# Side-chain swaps in a minibinder against ribosomal protein uL11

The binder covers a surface of dog (Canis lupus familiaris) large ribosomal subunit protein uL11 where exposed β-strands meet neighbouring loops and helices. This surface mixes a tyrosine and aliphatic side chains with serines, arginines and lysines. The 64-residue minibinder faces it with its first and third helices.

Target sequence: MPPKFDPNEIKVVYLRCTGGEVGATSALAPKIGPLGLSPKKVGDDIAKATGDWKGLRITVKLTIQNRQAQIEVVPSASALIIKALKEPPRDRKKQKNIKHSGNITFDEIVNIARQMRHRSLARELSGTIKEILGTAQSVGCNVDGRHPHDIIDDINSGAVECPAS

Starting binder: NRDFFRLQALWDLIDDADDDDDDVDFDELYAIVQALGQSDDPDVRSIAKAVLEAIREKRRRRRR

Backbone model:
Amino acid sequence: MPPKFDPNEIKVVYLRCTGGEVGATSALAPKIGPLGLSPKKVGDDIAKATGDWKGLRITVKLTIQNRQAQIEVVPSASALIIKALKEPPRDRKKQKNIKHSGNITFDEIVNIARQMRHRSLARELSGTIKEILGTAQSVGCNVDGRHPHDIIDDINSGAVECPAS
Amino acid sequence: NRDFFRLQALWDLIDDADDDDDDVDFDELYAIVQALGQSDDPDVRSIAKAVLEAIREKRRRRRR
């Protein structure tokens, strides 16, 4: 027998949105309206919580209990890479001159790997680093001016040494 | 959880796919995400549900 609805029960809902934007209530309403939440209120709260990721497609975790939603940004590896691509803080609405597209440093890859460590099953940071490099390849981003697959090969051969932690 | 990581990566792929991008096989992705959604991890189940909904929305838009 399925349990009856209990507003004290914790519900988790994942969403994609563009950071800093009030998302379409039509996508939000079916997910949270039956849980007793205002789609407009929650949409406004998401926009406020995602301000640091303005213009980026990101994942948001809603933890819903007692007709209230706790909002947590759960950036994917690709979102962290795109943010690290140095979308210039001085570029406001429209970026006409994109000079830095597609390249980040290996140190930035390592920093992203540290942030993602808790979601990785790799026993060592080097395994997590290779996962992030694979994501960089999918994004189309170079690392230290090299193709990410070449760096993965160098890690596997021992030509590139990764920090332990 | 590795399955969570994979589901985020798949969601990024689905989100970046253009409505008329024939290179993305949403039927195949749906089956993969559906299998991942059989996880014992409630966070993996929840994100997989969201990814399945995203695939269904993309499929509706392509039918036009």

All structures and binding effects here are computed predictions, not laboratory measurements. Each design applies swaps to the incumbent, the best binder so far, and is compared with it. Residues belong to the binder unless identified as the target's.

## 1. F5→K/D12→S

This design is expected to be a weaker binder than the start, which remains the incumbent. In helix 1, K5 replaces phenylalanine packing against target E131 with a salt bridge and hydrogen-bonds to the backbone of target R119. The short, neutral S12 keeps a hydrogen bond to target S78 but loses target S76 and the salt bridge with target R16. Those losses may outweigh the lysine's gains.

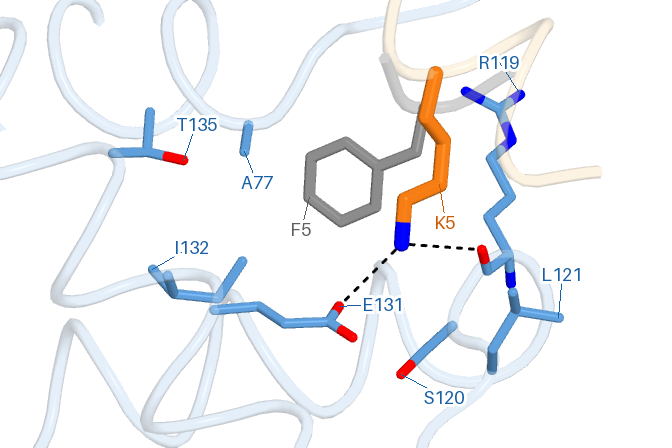
F5→K near target R119 and E131, with the old side chain gray, the new one orange and target residues blue. These views use one predicted model apiece and draw its polar contacts as dashes; the discussion ignores those that don't recur across predictions.

## 2. D12→E/A50→S

A stronger binder is expected, and this design becomes the incumbent. E12 preserves the aspartate's links to target R16, S76 and S78. In helix 3, where alanine only grazes target Y14, S50 rests against that residue and hydrogen-bonds to its backbone. S46 also gains a bond to the backbone of target V12. Better anchoring along the strand is a plausible cause, although neither swap is tested alone.

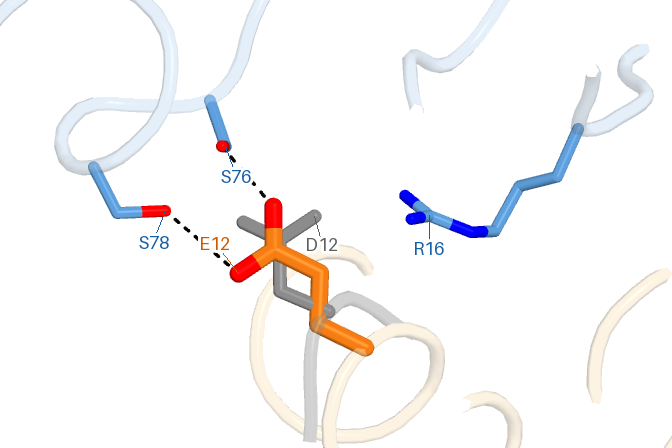
D12→E beside target R16, S76 and S78.

## 3. D41→M/S46→F/E53→Q

Predicted binding is about the same, so the incumbent stays. F46 trades the serine's hydrogen bond for packing across target V12 and Y14, while neutral Q53 gives up the salt bridge with target K31. Loop position 41 makes no lasting contact in either form. The gains and losses may cancel, or each may matter little.

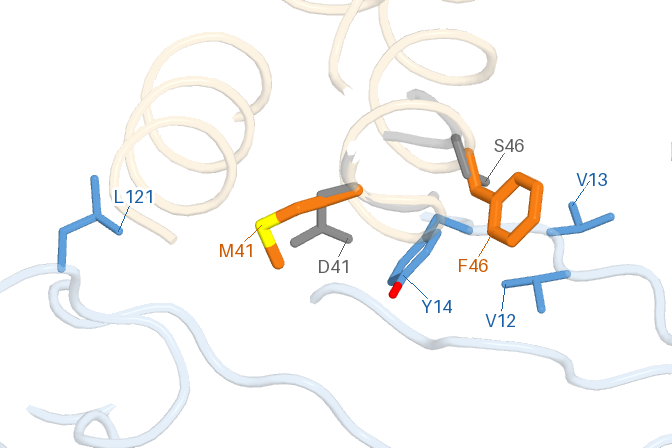
S46→F and D41→M, with target V12, V13, Y14 and L121.

## 4. Q8→F/D15→E/I47→W

The result is expected to be a far weaker binder and is dropped. In the incumbent, Q8 hydrogen-bonds to the backbone of target V74, D15 pairs with target R16 and R57, and I47 lies against target Y14. The new binder cannot be placed reliably, so its contacts offer no explanation. Crowding by the aromatic rings is one possibility.

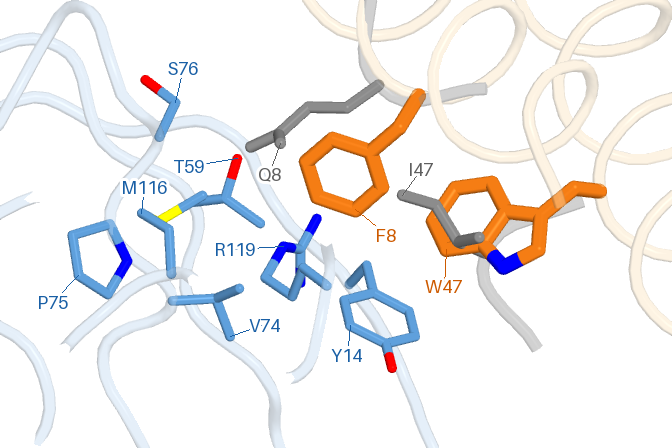
Q8→F and I47→W, with target Y14, V74 and S76.

## 5. N1→M/D15→Q

These swaps are expected to give a much weaker binder, and neither is kept. The terminal M1 adds packing against target R119, S120 and L121. Q15 still reaches target R16 and R57, but through hydrogen bonds in place of salt bridges. Removing a negative charge beside these arginines is the likelier cause, though the methionine cannot be excluded.

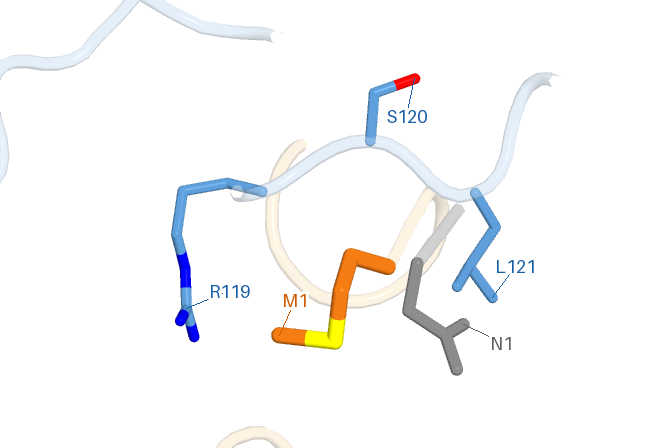
N1→M beside target R119, S120 and L121.

## 6. S46→N/R59→M

The incumbent holds, as this design is expected to bind about equally well. N46 lies against target V12 and Y14 without the serine's backbone hydrogen bond, which suggests that bond is dispensable. Position 59, late in helix 3, has no steady partner before or after.

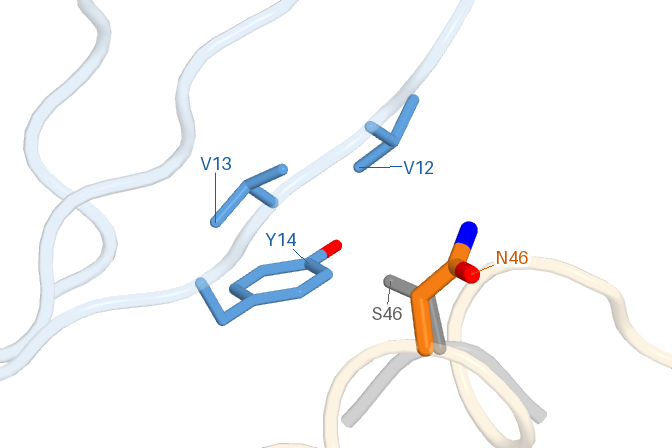
S46→N beside target V12, V13 and Y14.

## 7. W11→Q/S50→L

A far weaker binder is expected, and the pair is discarded. W11 in helix 1 spans target Y14, L15 and R16, whereas Q11 touches only the arginine. L50 now covers that stretch but cannot make the serine's hydrogen bond. Salt bridges from E12, D15 and E53 to target R16, R57 and K31, respectively, also disappear. Leucine apparently cannot stand in for the broad indole ring, and may itself disturb the fit.

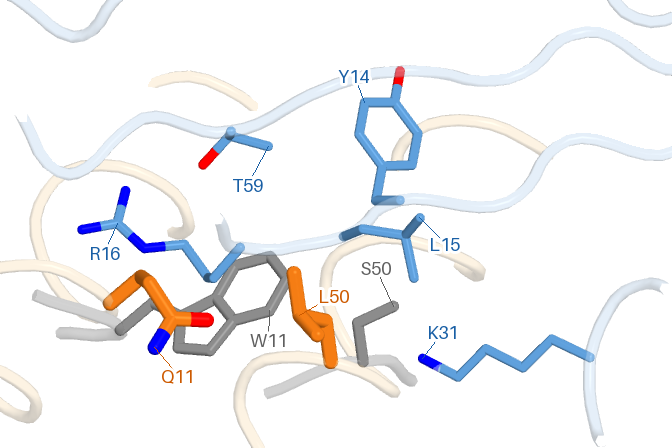
S50→L and W11→Q, with target Y14, L15 and R16.

## 8. D43→Y/I47→W

This design is expected to be a much weaker binder, leaving the incumbent in place. Before the swaps, D43 hydrogen-bonds to target Y14 and pairs with target K61, while I47 packs against the same tyrosine. No dependable binding arrangement emerges afterward. W47 is shared with design 4, which casts suspicion on bulk at this position.

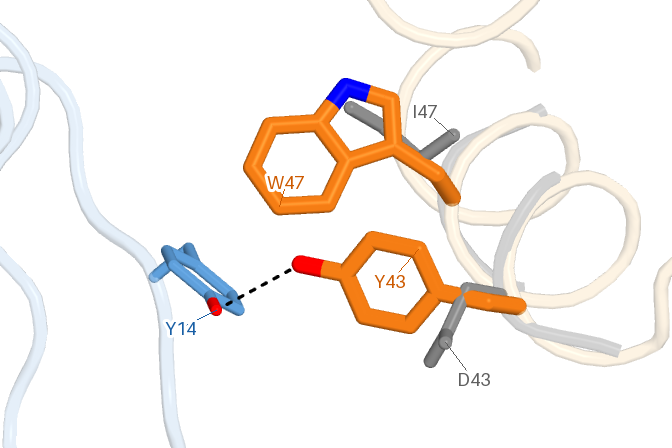
D43→Y and I47→W near target Y14, with the old binder superposed on the new pose.

## 9. N1→H/S46→I

The swaps are expected to make a weaker binder and are set aside. H1 only brushes target R119. I46 contacts target V12 and Y14 without a hydrogen bond, as the tolerated phenylalanine and asparagine do, so losing that bond is a poor explanation. More telling may be that nearby D43 loses its links to target Y14 and K61.

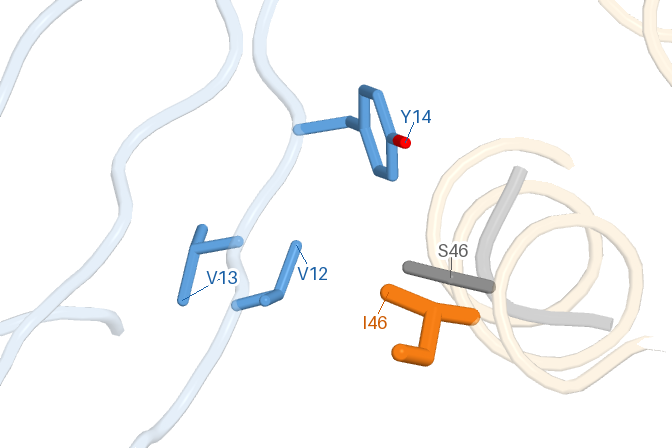
S46→I beside target V12, V13 and Y14.

## 10. F5→M/I47→L/V51→I

Expected to be a stronger binder, this design takes over as incumbent. Where F5 meets target M116 and S120, flexible M5 lies against target M116, R119 and E131. L47 keeps the contact with target Y14, and position 51 stays off the interface. A better hydrophobic fit may be responsible, but no single swap can be credited. The gain comes despite lost contacts, including E12's salt bridge with target R16 and D43's hydrogen bond to target Y14.

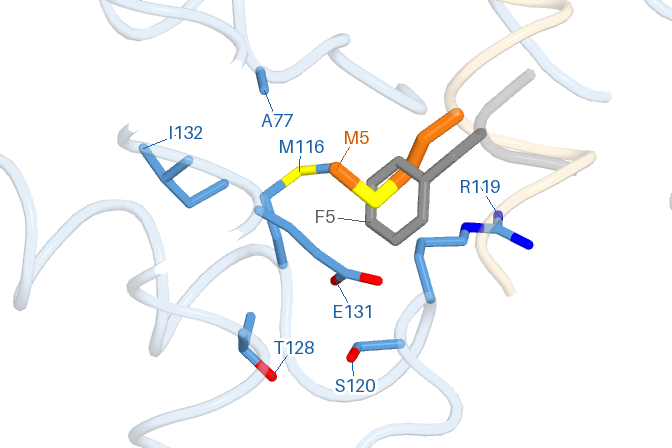
F5→M among target M116, R119, S120 and E131.

## 11. D3→A/S46→D

No real change in binding is expected, and neither swap carries forward. Position 3 does not engage the target in either form. D46 touches target V12 and Y14 just as the incumbent's serine does, so this site appears to tolerate a charge.

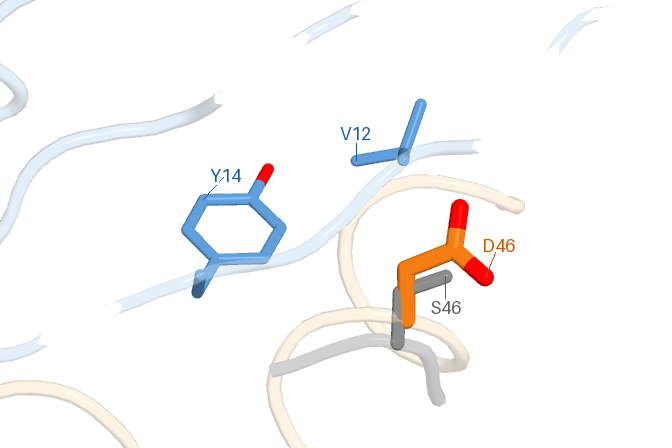
S46→D beside target V12 and Y14.

## 12. E12→D/S50→G

This design is expected to be a comparable binder, so the incumbent remains. D12 recovers the salt bridge with target R16 but loses the hydrogen bond to target S78. G50 gives up the backbone bond and most contact with target Y14, while D43 regains its bond to that tyrosine. These exchanges may offset one another, and S50 does not appear essential.

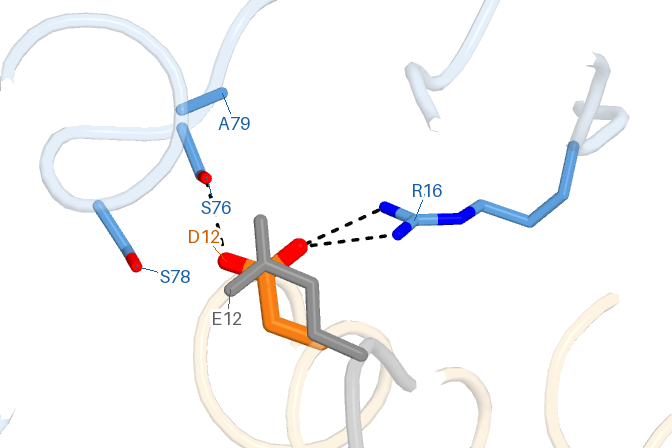
E12→D near target R16, S76 and S78.

## 13. Q8→M/D43→M/L47→W

A much weaker binder is expected, and the swaps are rejected. The methionines remove the polar groups that link Q8 to the backbone of target V74 and D43 to target K61. Tryptophan replaces the leucine lying against target Y14. As in the earlier W47 designs, the modelled placement is too uncertain to read contacts from.

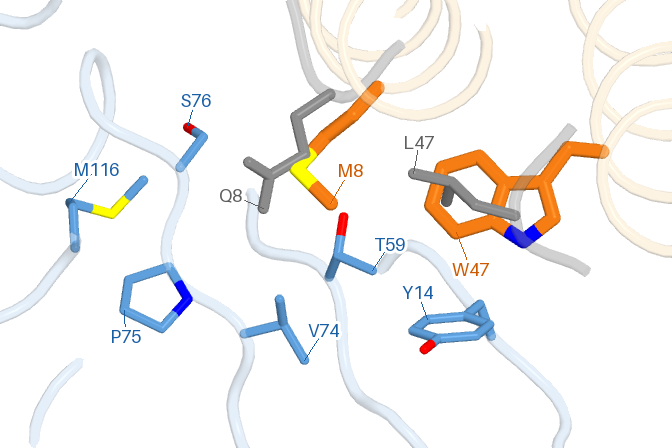
Q8→M and L47→W, with target Y14, V74 and S76.

## 14. D22→E/S46→N

The pair is expected to yield a slightly stronger binder, which becomes the incumbent. Loop position 22 has no persistent contact, and N46 meets target V12 and Y14 as serine does. N1 shifts from a backbone hydrogen bond with target R119 to packing against it. The contacts do not explain the small gain, and N46 brings no evident benefit in design 6.

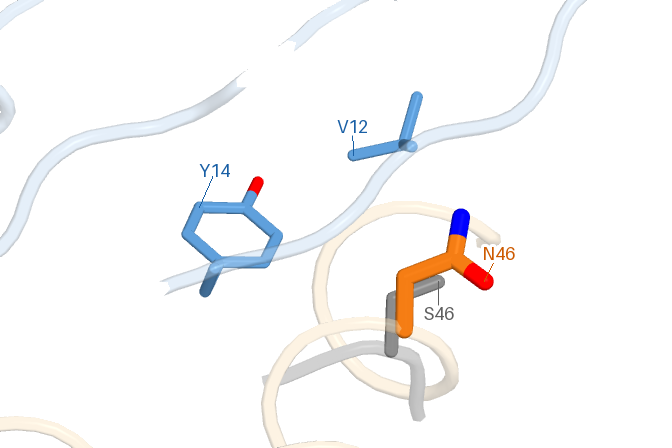
S46→N beside target V12 and Y14.

## 15. Q8→L/L13→R/N46→H

This combination is expected to be a weaker binder and is not retained. L8 packs against target T59, V74 and S76 but lacks the amide that bonds to the valine's backbone. Position 13 remains without a partner, and H46 keeps the asparagine's contacts. The lost hydrogen bond is the most visible explanation, suggesting that extra packing does not replace it.

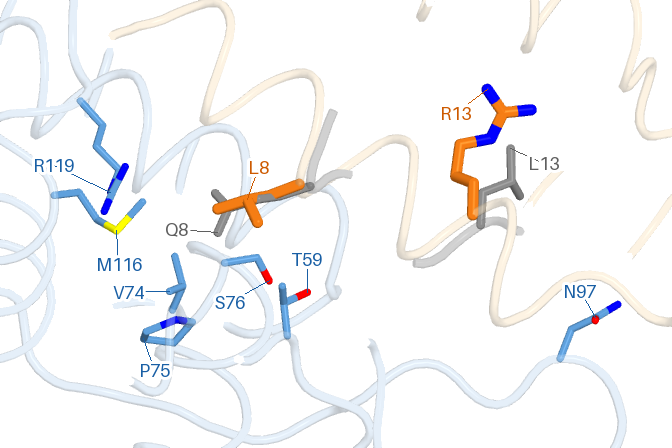
Q8→L and L13→R, with target T59, V74, S76 and N97.

## 16. L13→E/D18→E

Expected binding is essentially unchanged, and the incumbent stands. Position 13 again makes no stable contact. In the loop, the longer E18 forms a salt bridge with target K94 that aspartate does not, and D21 pairs with target K96. Such peripheral charge pairs may be too exposed to water to add much.

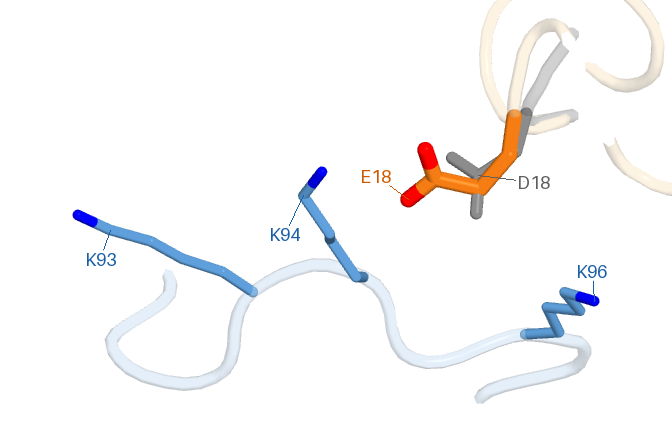
D18→E near target K93, K94 and K96.

## 17. D16→E/K49→P

Neither a stronger nor a weaker binder is expected, so the incumbent is kept. Both positions lack steady target contacts before and after. Proline can distort a helix, and nearby N46 does lose its packing against target Y14, but no net penalty is predicted.

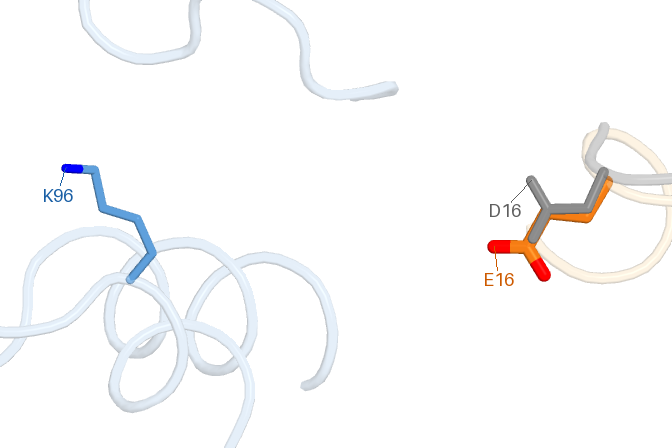
D16→E, with target K96.

## The final binder and what the target favors

Design 14 is the best overall and is expected to be a far stronger binder than the start. It carries F5→M/D12→E/D22→E/S46→N/I47→L/A50→S/V51→I, and its interface is modelled with confidence.

Final binder: NRDFMRLQALWELIDDADDDDEDVDFDELYAIVQALGQSDDPDVRNLAKSILEAIREKRRRRRR

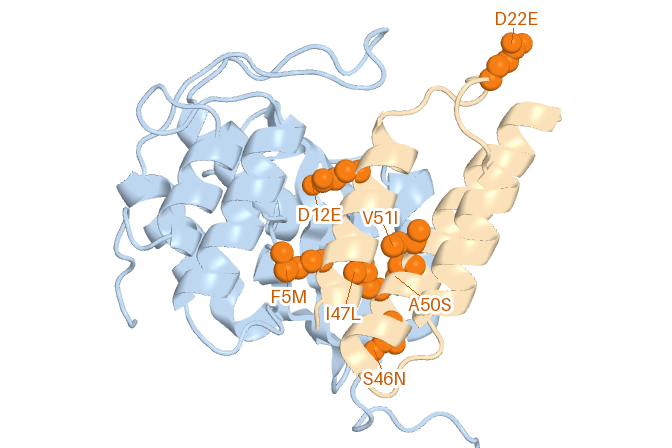
The final complex, with the target pale blue, the binder pale orange and side chains that differ from the start as orange spheres.

The predictions favor a hydrophobic centre around target Y14, made of F4, a broad aromatic residue at 11, and leucine or isoleucine at 47. Methionine at 5 suits the neighbouring patch at target M116 and R119. Around this centre, they favor glutamine at 8 for the backbone of target V74, either acid at 12 near target S76, and aspartate at 15 for target R16 and R57. Aspartate at 43 complements target K61, and a small residue at 50, such as serine, fits against the strand.

Position 46 accepts varied side chains, although isoleucine and histidine occur in designs predicted to be weaker, and extra peripheral salt bridges add little. The predictions most consistently disfavor tryptophan at 47. They also argue against shrinking W11, neutralizing 12 or 15, or making 8 nonpolar. Because every design combines swaps, these preferences for individual positions remain inferences.